User: The target is the arginyl tRNA synthetase N-terminal domain-containing protein from Altarchaeum.

Target sequence: MQELRNLTKMLSNIKTRILSELRKFDKNASCEFSEHCDFTSTLAFKLAKKQNKNPANIAEEIVHKISYDLKDAVKVKAVNGYLNFYLTDKFYSEILPEIPDFKFEKQEKII

Starting antibody Fv: VH: QVQLVQSGAEVKKPGASVKVSCKAFGYTFTDNSLHWVRQAPGQGLEWVGWISPIRGRKNYAQKFQGRVTMTRDTSISTAYMELSRLRSDDTAVYYCARLQSDLHVLDIWGQGTMVTVSS VL: DIQMTQSPSSVSASVGDRVTIACRASESDSFLFNWYQQRPGKAPQLLIYALYMLQSGVPSRFSGSGSGTDFTLTINSLQPEDFATYYCQQKSGFTITFGGGTKLEIK

The two are predicted to dock like this:
């Protein structure tokens, strides 16, 4: 029980850090859980529509600006305008083995 | 070419179960989740649930909780949906669809499996 | 679960017409919103993703728009191949919800 409470608190803190970075661009920015990445955001599509720009280009700019401050917890990728967030292997190796039924799935990627 | 190929049509009596298969071709089966969507004759699309092939994690729409079971066999790149305690209003075409993981869209759909439930 | 109200349920139109289809979501806080086209006897096909982005191969006469909880699909200058059923779809976390569909028929 205490380990599950700790995991929930750590995930909430990570989501809060992600939102803090995204909200530098739009204070109403959001992110949500997904099946194959841990969080996703459509912020770049919203900004691109307002600025009449290509959402893929906006997403790459955002990734460049926010990746360093998040790199200890998440890897950030731009994919066709989506902002996808993947919890680092360090997080998975330290946390996930203690709670095998948690809904997060780590997706194997070729880098 | 990327495609999903489903098992053939089924005719069942009320109270029986049906198990529909969905075999993936042309992509790494474990990279994407599979969603099941059904469509009663002349009606709209209804989401049934999803399964992740790599760990077998799954969620079902509330309407189907307790009656649906989704499984997979990664060795043959195949997902399954089993619906139990069938009723006449379960008569529908059942689709499997790939959620393209990086785009969050149902980009590849199976051809559909007609399941008819009649006395 | 999110509820989606799609309107109209059917519409009759002529080739060359402009048609607008609406969806209203009970909740919305993202652009994880898509449109699908379904021709008779066929599986649905992705038409528009991320609210307004055309899928590869989709003609420019299709457009998507919306904000908050209100979303629209517009078809300019209808062609014979556009007579089909259209579904809006929203994804929230792992959950997918479809609208009730709009059947577009030739007048």
């Amino acid at each position: 029980m205490q380990e599950l409470r700790n995991l929930t608190k750590m995930l909430s803190n990570i989501k809060t850090r992600i939102l803090s970075e995204l909200r530098k661009f739009d204070k109403n920015a959001s992110c949500e859980f997904s099946e194959h990445c841990d969080f996703t955001s459509t912020l770049a599509f919203k900004l691109a529509k307002k600025q009449n720009k290509n959402p893929a280009n906006i997403a790459e700019e955002i990734v460049h600006k926010i990746s360093y401050d998040l790199k200890d917890a998440v890897k950030v990728k731009a994919v066709n305008g989506y902002l996808n967030f993947y919890l680092t292997d360090k997080f998975y190796s330290e946390i996930l083995p203690e709670i095998p039924d948690f809904k997060f799935e780590k997706q194997e990627k070729i880098i | 070419q990327v495609q999903l190929v489903q098992s053939g049509a089924e005719v069942k009596k009320p109270g029986a179960s049906v198990k529909v298969s969905c075999k993936a071709f042309g992509y790494t089966f474990t990279d994407n989740s599979l969603h099941w969507v059904r469509q009663a004759p002349g009606q709209g699309l209804e989401w049934v649930g999803w399964i992740s092939p790599i760990r077998g994690r799954k969620n079902y729409a509330q309407k189907f909780q307790g009656r649906v079971t989704m499984t997979r066999d990664t060795s043959i790149s195949t997902a399954y949906m089993e619906l139990s305690r069938l009723r006449s209003d379960d008569t529908a075409v059942y689709y499997c669809a790939r959620l393209q993981s990086d785009l969050h869209v149902l980009d590849i759909w199976g051809q559909g499996t007609m399941v008819t439930v009649s006395s | 679960d999110i509820q989606m109200t799609q309107s109209p349920s059917s519409v009759s139109a002529s080739v060359g017409d402009r048609v607008t289809i609406a969806c209203r979501a009970s909740e919305s806080d993202s652009f994880l919103f898509n449109w699908y086209q379904q021709r008779p006897g066929k599986a649905p096909q992705l038409l528009i993703y991320a609210l307004y982005m055309l899928q590869s191969g989709v003609p420019s006469r299709f457009s998507g728009s919306g904000s908050g909880t209100d979303f629209t699909l517009t078809i300019n200058s209808l062609q014979p191949e556009d007579f089909a059923t259209y579904y809006c779809q929203q994804k929230s976390g792992f959950t997918i919800t479809f609208g009730g569909g709009t059947k577009l028929e030739i007048k």

Model: All structures and binding changes discussed here are computational predictions, not observations.

User: Number each chain sequentially, with H: for heavy, L: for light and no prefix for the target. Does L:Y49L at least match the starting design?

Model: No, its predicted binding falls far short. The framework residue L:Tyr49 only grazes Phe45 and Tyr82, yet with leucine no reliable complex emerges. Such light contacts don't explain so large a loss.

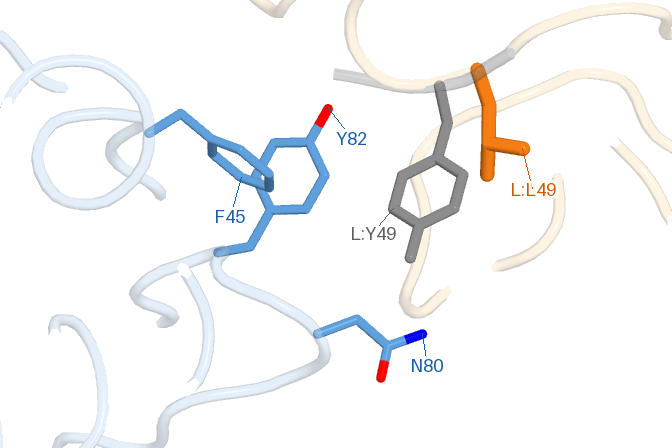
L:Y49L near Phe45, Asn80 and Tyr82, with the old side chain gray, the new one orange and target residues blue. The close-ups each come from a single predicted structure, whose polar contacts are dashed; the text follows the consensus of the predictions, so the two can differ.

User: Would I regret ordering L:M53K?

Model: Probably; modelled binding gets far worse. L:Met53 in CDR-L2 rests against Phe45 and Pro55, while the lysine mutant has no dependable placement. This nonpolar patch likely tolerates a charge poorly.

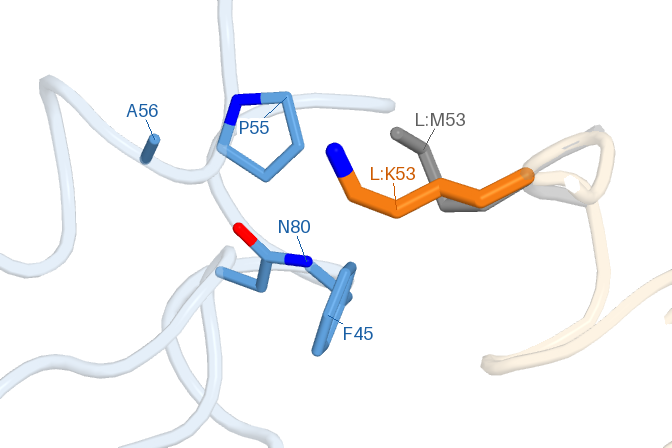
L:M53K overlaid on the earlier design's pose, beside Phe45, Pro55, Ala56 and Asn80.

User: Is binding preserved in H:S101P+L:G93N?

Model: It is predicted to improve, making this the working design. H:Pro101 meets His36 as serine does. L:Asn93 keeps glycine's backbone hydrogen bond to Glu32, and also lies against Phe33 and bonds to its backbone. Elsewhere, H:Ser33 gains hydrogen bonds to Glu35 and His36, while H:His104 loses those to Ser34 and Asn84. Neither mutation can be credited alone.

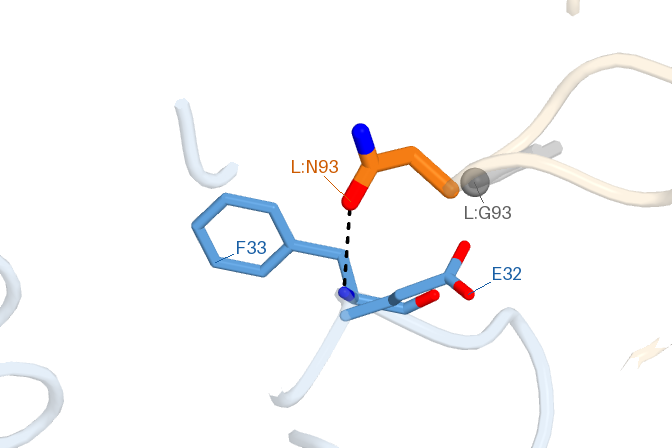
L:G93N with Glu32 and Phe33.

User: Does L:L32F raise, lower or preserve binding?

Model: It sharply lowers computed binding. L:Leu32 in CDR-L1 sits against Glu32, Thr42 and Tyr82, and with phenylalanine the binding geometry becomes uncertain. The larger ring may fit poorly among this design's surrounding residues.

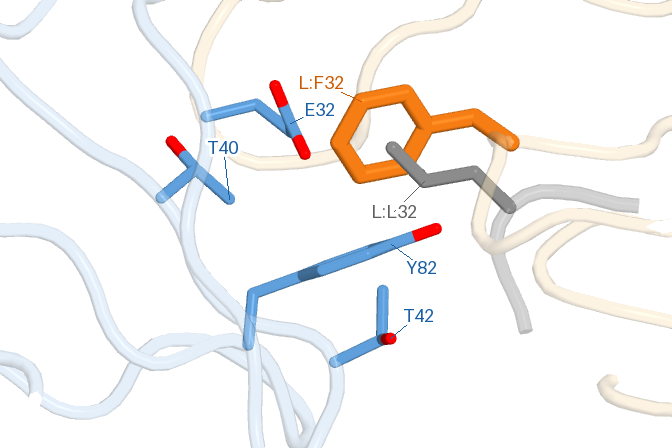
L:L32F among Glu32, Thr40, Thr42 and Tyr82.

User: I need something at least as good as the working design. Does H:H104Y+L:S92Q clear that bar?

Model: Yes, it is predicted to surpass it, and both mutations carry forward. H:Tyr104 keeps histidine's packing against Thr40 and Tyr82 but trades a hydrogen bond to Thr40 for bonds to Ser34 and Asn84, plausibly through its longer reach. L:Gln92, like serine, only brushes Glu32. The contacts point to the tyrosine, though this pair doesn't isolate it.

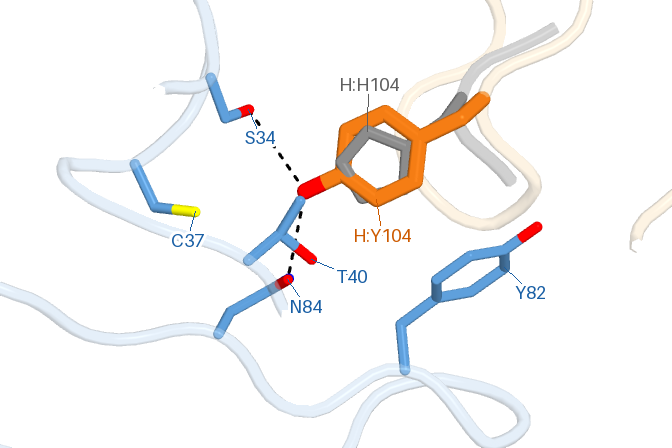
H:H104Y with Ser34, Cys37, Thr40, Tyr82 and Asn84.

User: Is H:S33G+H:Y104F an order I'd regret?

Model: Probably; expected binding weakens. Glycine gives up H:Ser33's hydrogen bond and most of its contact with Glu35. H:Phe104 still meets Thr40 and Tyr82 but lacks the hydroxyl that bonds to Ser34 and Asn84. The L:Lys91 salt bridge to Glu35 also disappears. Lost polar contacts are a likely cause, with each mutation's share unknown.

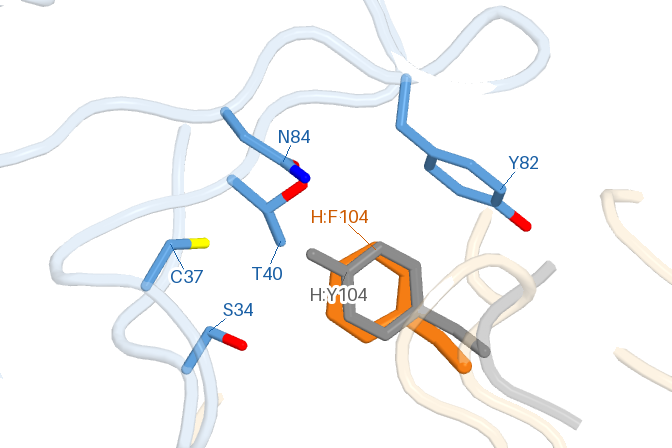
H:Y104F with Ser34, Cys37, Thr40, Tyr82 and Asn84.

User: Does binding hold up in L:S30T+L:F94L?

Model: No, predicted binding is reduced. L:Thr30 keeps serine's hydrogen bond to Glu32 and adds one to Thr42. L:Leu94 touches Phe33, Ser34 and Glu35 just as phenylalanine does, while L:Asp29 loses contact with Asn28. These modest shifts don't clearly explain the decline.

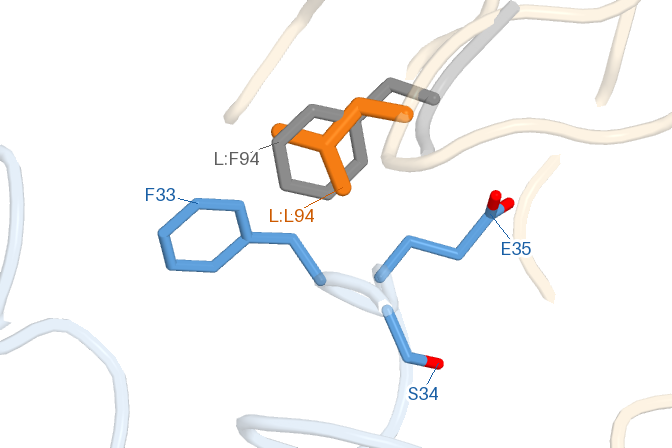
L:F94L beside Phe33, Ser34 and Glu35.

User: Which way does L:N93F move binding, if at all?

Model: Steeply down, in the prediction. L:Asn93 bonds to Glu32 through its backbone and to the Phe33 backbone through its side chain, whereas the mutant yields no trustworthy complex. Phenylalanine cannot make the latter bond and may be too bulky here.

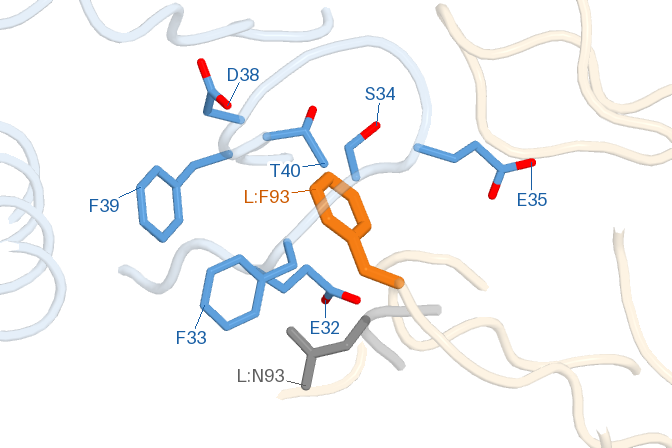
L:N93F overlaid on the earlier design's pose, near target residues including Glu32, Phe33, Ser34 and Glu35.

User: Is L:Y52W at least as good as the working design?

Model: No, its modelled binding falls short. L:Tyr52 lies against Phe45 and Lys49 and hydrogen-bonds to the Phe45 backbone. Tryptophan retains that bond and the Lys49 contact, but leans on Ala48 and Pro55 instead of Phe45. Packing against Phe45 may be worth more than these replacements.

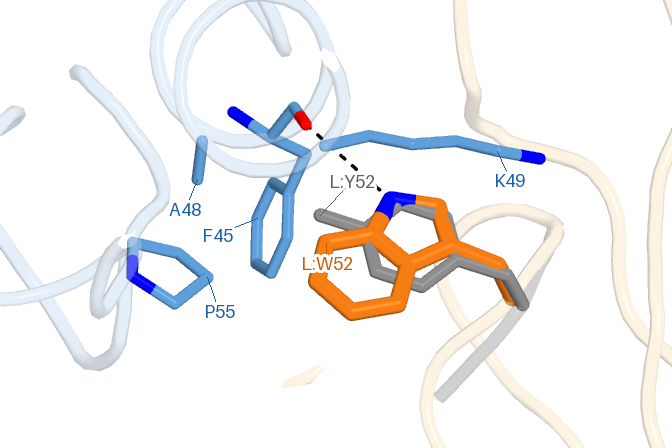
L:Y52W with Phe45, Ala48, Lys49 and Pro55.

User: Would I regret choosing H:N32F?

Model: Not really; predicted binding is about the same. H:Asn32 only skims His36, and phenylalanine finds no lasting target contact, suggesting a peripheral position. The working design keeps asparagine.

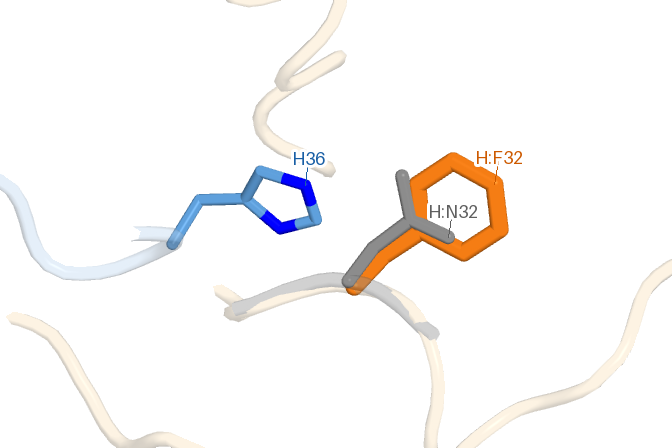
H:N32F near His36.

User: Does L:F94G preserve binding?

Model: No, computed binding drops. L:Phe94 covers Phe33, Ser34 and Glu35, while glycine scarcely reaches Phe33. Neighboring L:Asn93 loses its hold on Phe33, and H:Tyr104 swaps its Ser34 bond for one to Thr40. The ring probably both supplies packing and steadies CDR-L3.

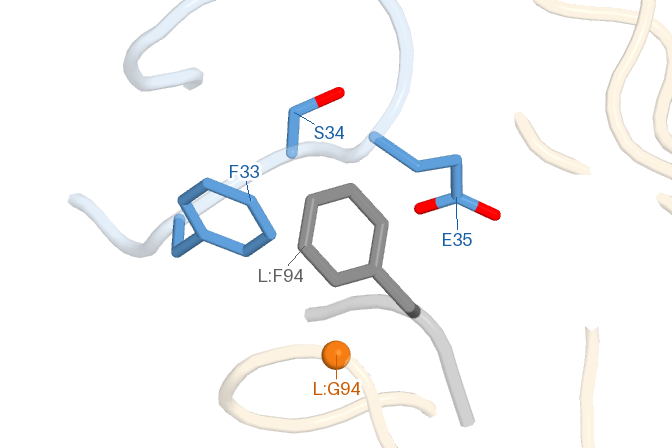
L:F94G beside Phe33, Ser34 and Glu35.

User: Does L:A50E+L:N93V strengthen, weaken or maintain binding?

Model: It greatly weakens predicted binding, leaving no credible bound arrangement. Glutamate brings bulk and charge where L:Ala50 nestles against Phe45, and valine removes the L:Asn93 amide that bonds to the Phe33 backbone. Either or both could be responsible.

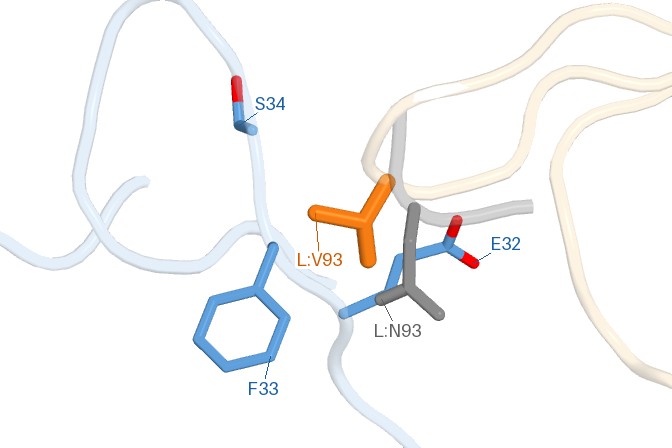
L:N93V overlaid on the earlier design's pose, with Glu32, Phe33 and Ser34.

User: Does L:L32R+L:Y52F measure up to the working design?

Model: No, it is expected to bind far worse. L:Arg32 gains a salt bridge to Glu32 and a hydrogen bond to the Phe33 backbone, but loses leucine's Thr42 contact. L:Phe52 keeps tyrosine's packing without its bond to the Phe45 backbone. H:Ser33 stops bonding to Glu35, H:Leu99 stops touching it, and H:Tyr104 loses its Ser34 bond. The losses apparently outweigh the gains, though neither mutation is isolated.

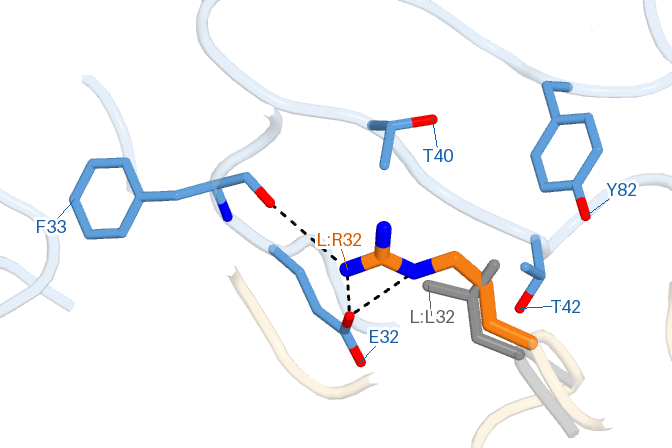
L:L32R among Glu32, Phe33, Thr40, Thr42 and Tyr82.

User: Would ordering L:I96W be cause for regret?

Model: No, it improves predicted binding and joins the working design. L:Ile96 has no persistent target contact, whereas tryptophan hydrogen-bonds to Glu35, its ring NH being a suitable donor for a carboxylate. H:His35 now also packs against Glu35. Meanwhile, L:Lys91 moves its salt bridge from Glu35 to Glu32 and bonds to the Phe33 backbone.

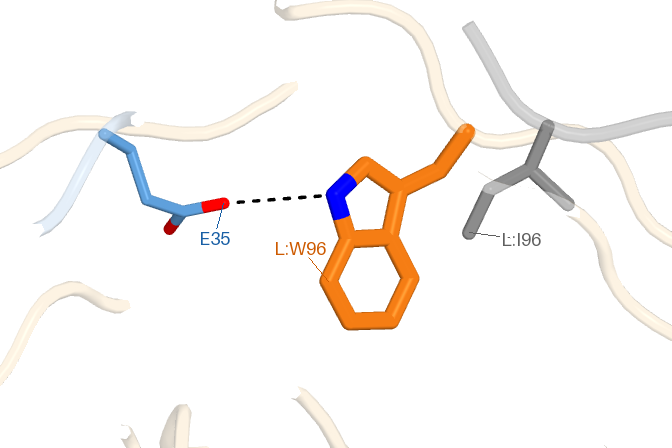
L:I96W with Glu35.

User: Is binding preserved with L:L32F on this working design?

Model: Preserved and improved, by prediction, so it stays. L:Phe32 keeps leucine's contacts with Glu32, Thr42 and Tyr82 and adds Thr40, while L:Tyr49 gains a hydrogen bond to Asn80. The same mutation fares far worse without H:H104Y+L:S92Q+L:I96W, so one or more of those presumably helps accommodate the ring.

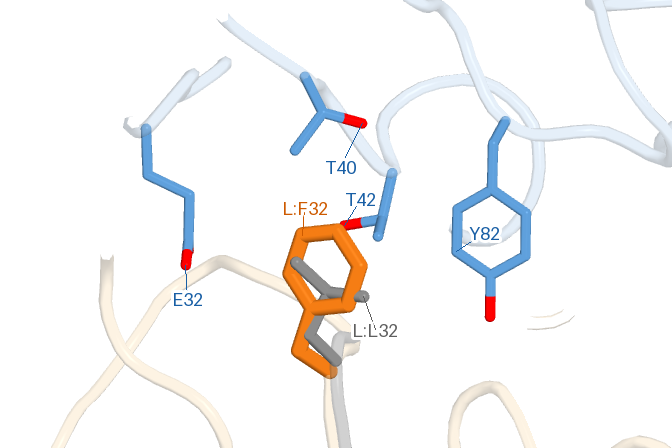
L:L32F among Glu32, Thr40, Thr42 and Tyr82.

User: Which design is best overall?

Model: The one carrying H:S101P+H:H104Y+L:L32F+L:S92Q+L:G93N+L:I96W. It is predicted to bind far better than the start, with a confidently modelled interface.

Final sequence: VH: QVQLVQSGAEVKKPGASVKVSCKAFGYTFTDNSLHWVRQAPGQGLEWVGWISPIRGRKNYAQKFQGRVTMTRDTSISTAYMELSRLRSDDTAVYYCARLQPDLYVLDIWGQGTMVTVSS VL: DIQMTQSPSSVSASVGDRVTIACRASESDSFFFNWYQQRPGKAPQLLIYALYMLQSGVPSRFSGSGSGTDFTLTINSLQPEDFATYYCQQKQNFTWTFGGGTKLEIK

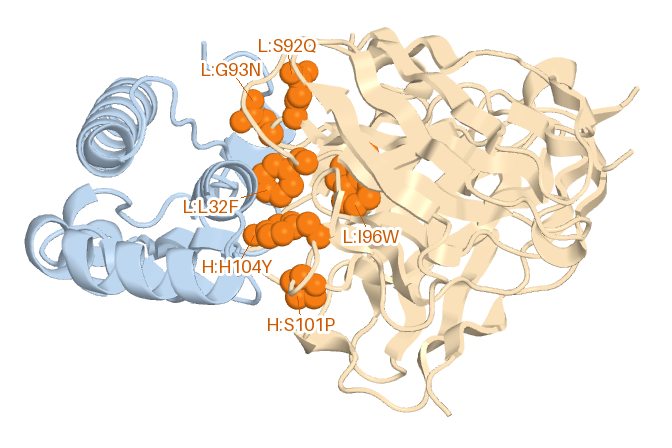
The whole final complex, with the target pale blue, the binder pale orange and side chains that differ from the start as orange spheres.

User: What does this target want from a binder?

Model: Along the Glu32 to His36 loop, the predictions favor hydrogen-bond donors: H:Ser33, H:His35 and L:Trp96 around Glu35, and L:Asn93 and L:Lys91 at Glu32 and Phe33, with L:Phe94 packing alongside. Over Thr40 and Tyr82 they favor aromatic rings: H:Tyr104, whose hydroxyl reaches polar partners, and L:Phe32, though only with the later mutations in place. Around Phe45 they favor uncharged side chains: L:Tyr49, small L:Ala50, L:Tyr52 and L:Met53.

They argue against adding charge beside Phe45, replacing L:Tyr49 with leucine, enlarging L:Tyr52, shrinking L:Phe94 or putting hydrophobic bulk in place of L:Asn93. Removing hydrogen-bonding hydroxyls also looks unfavorable, though that evidence comes only from paired mutations.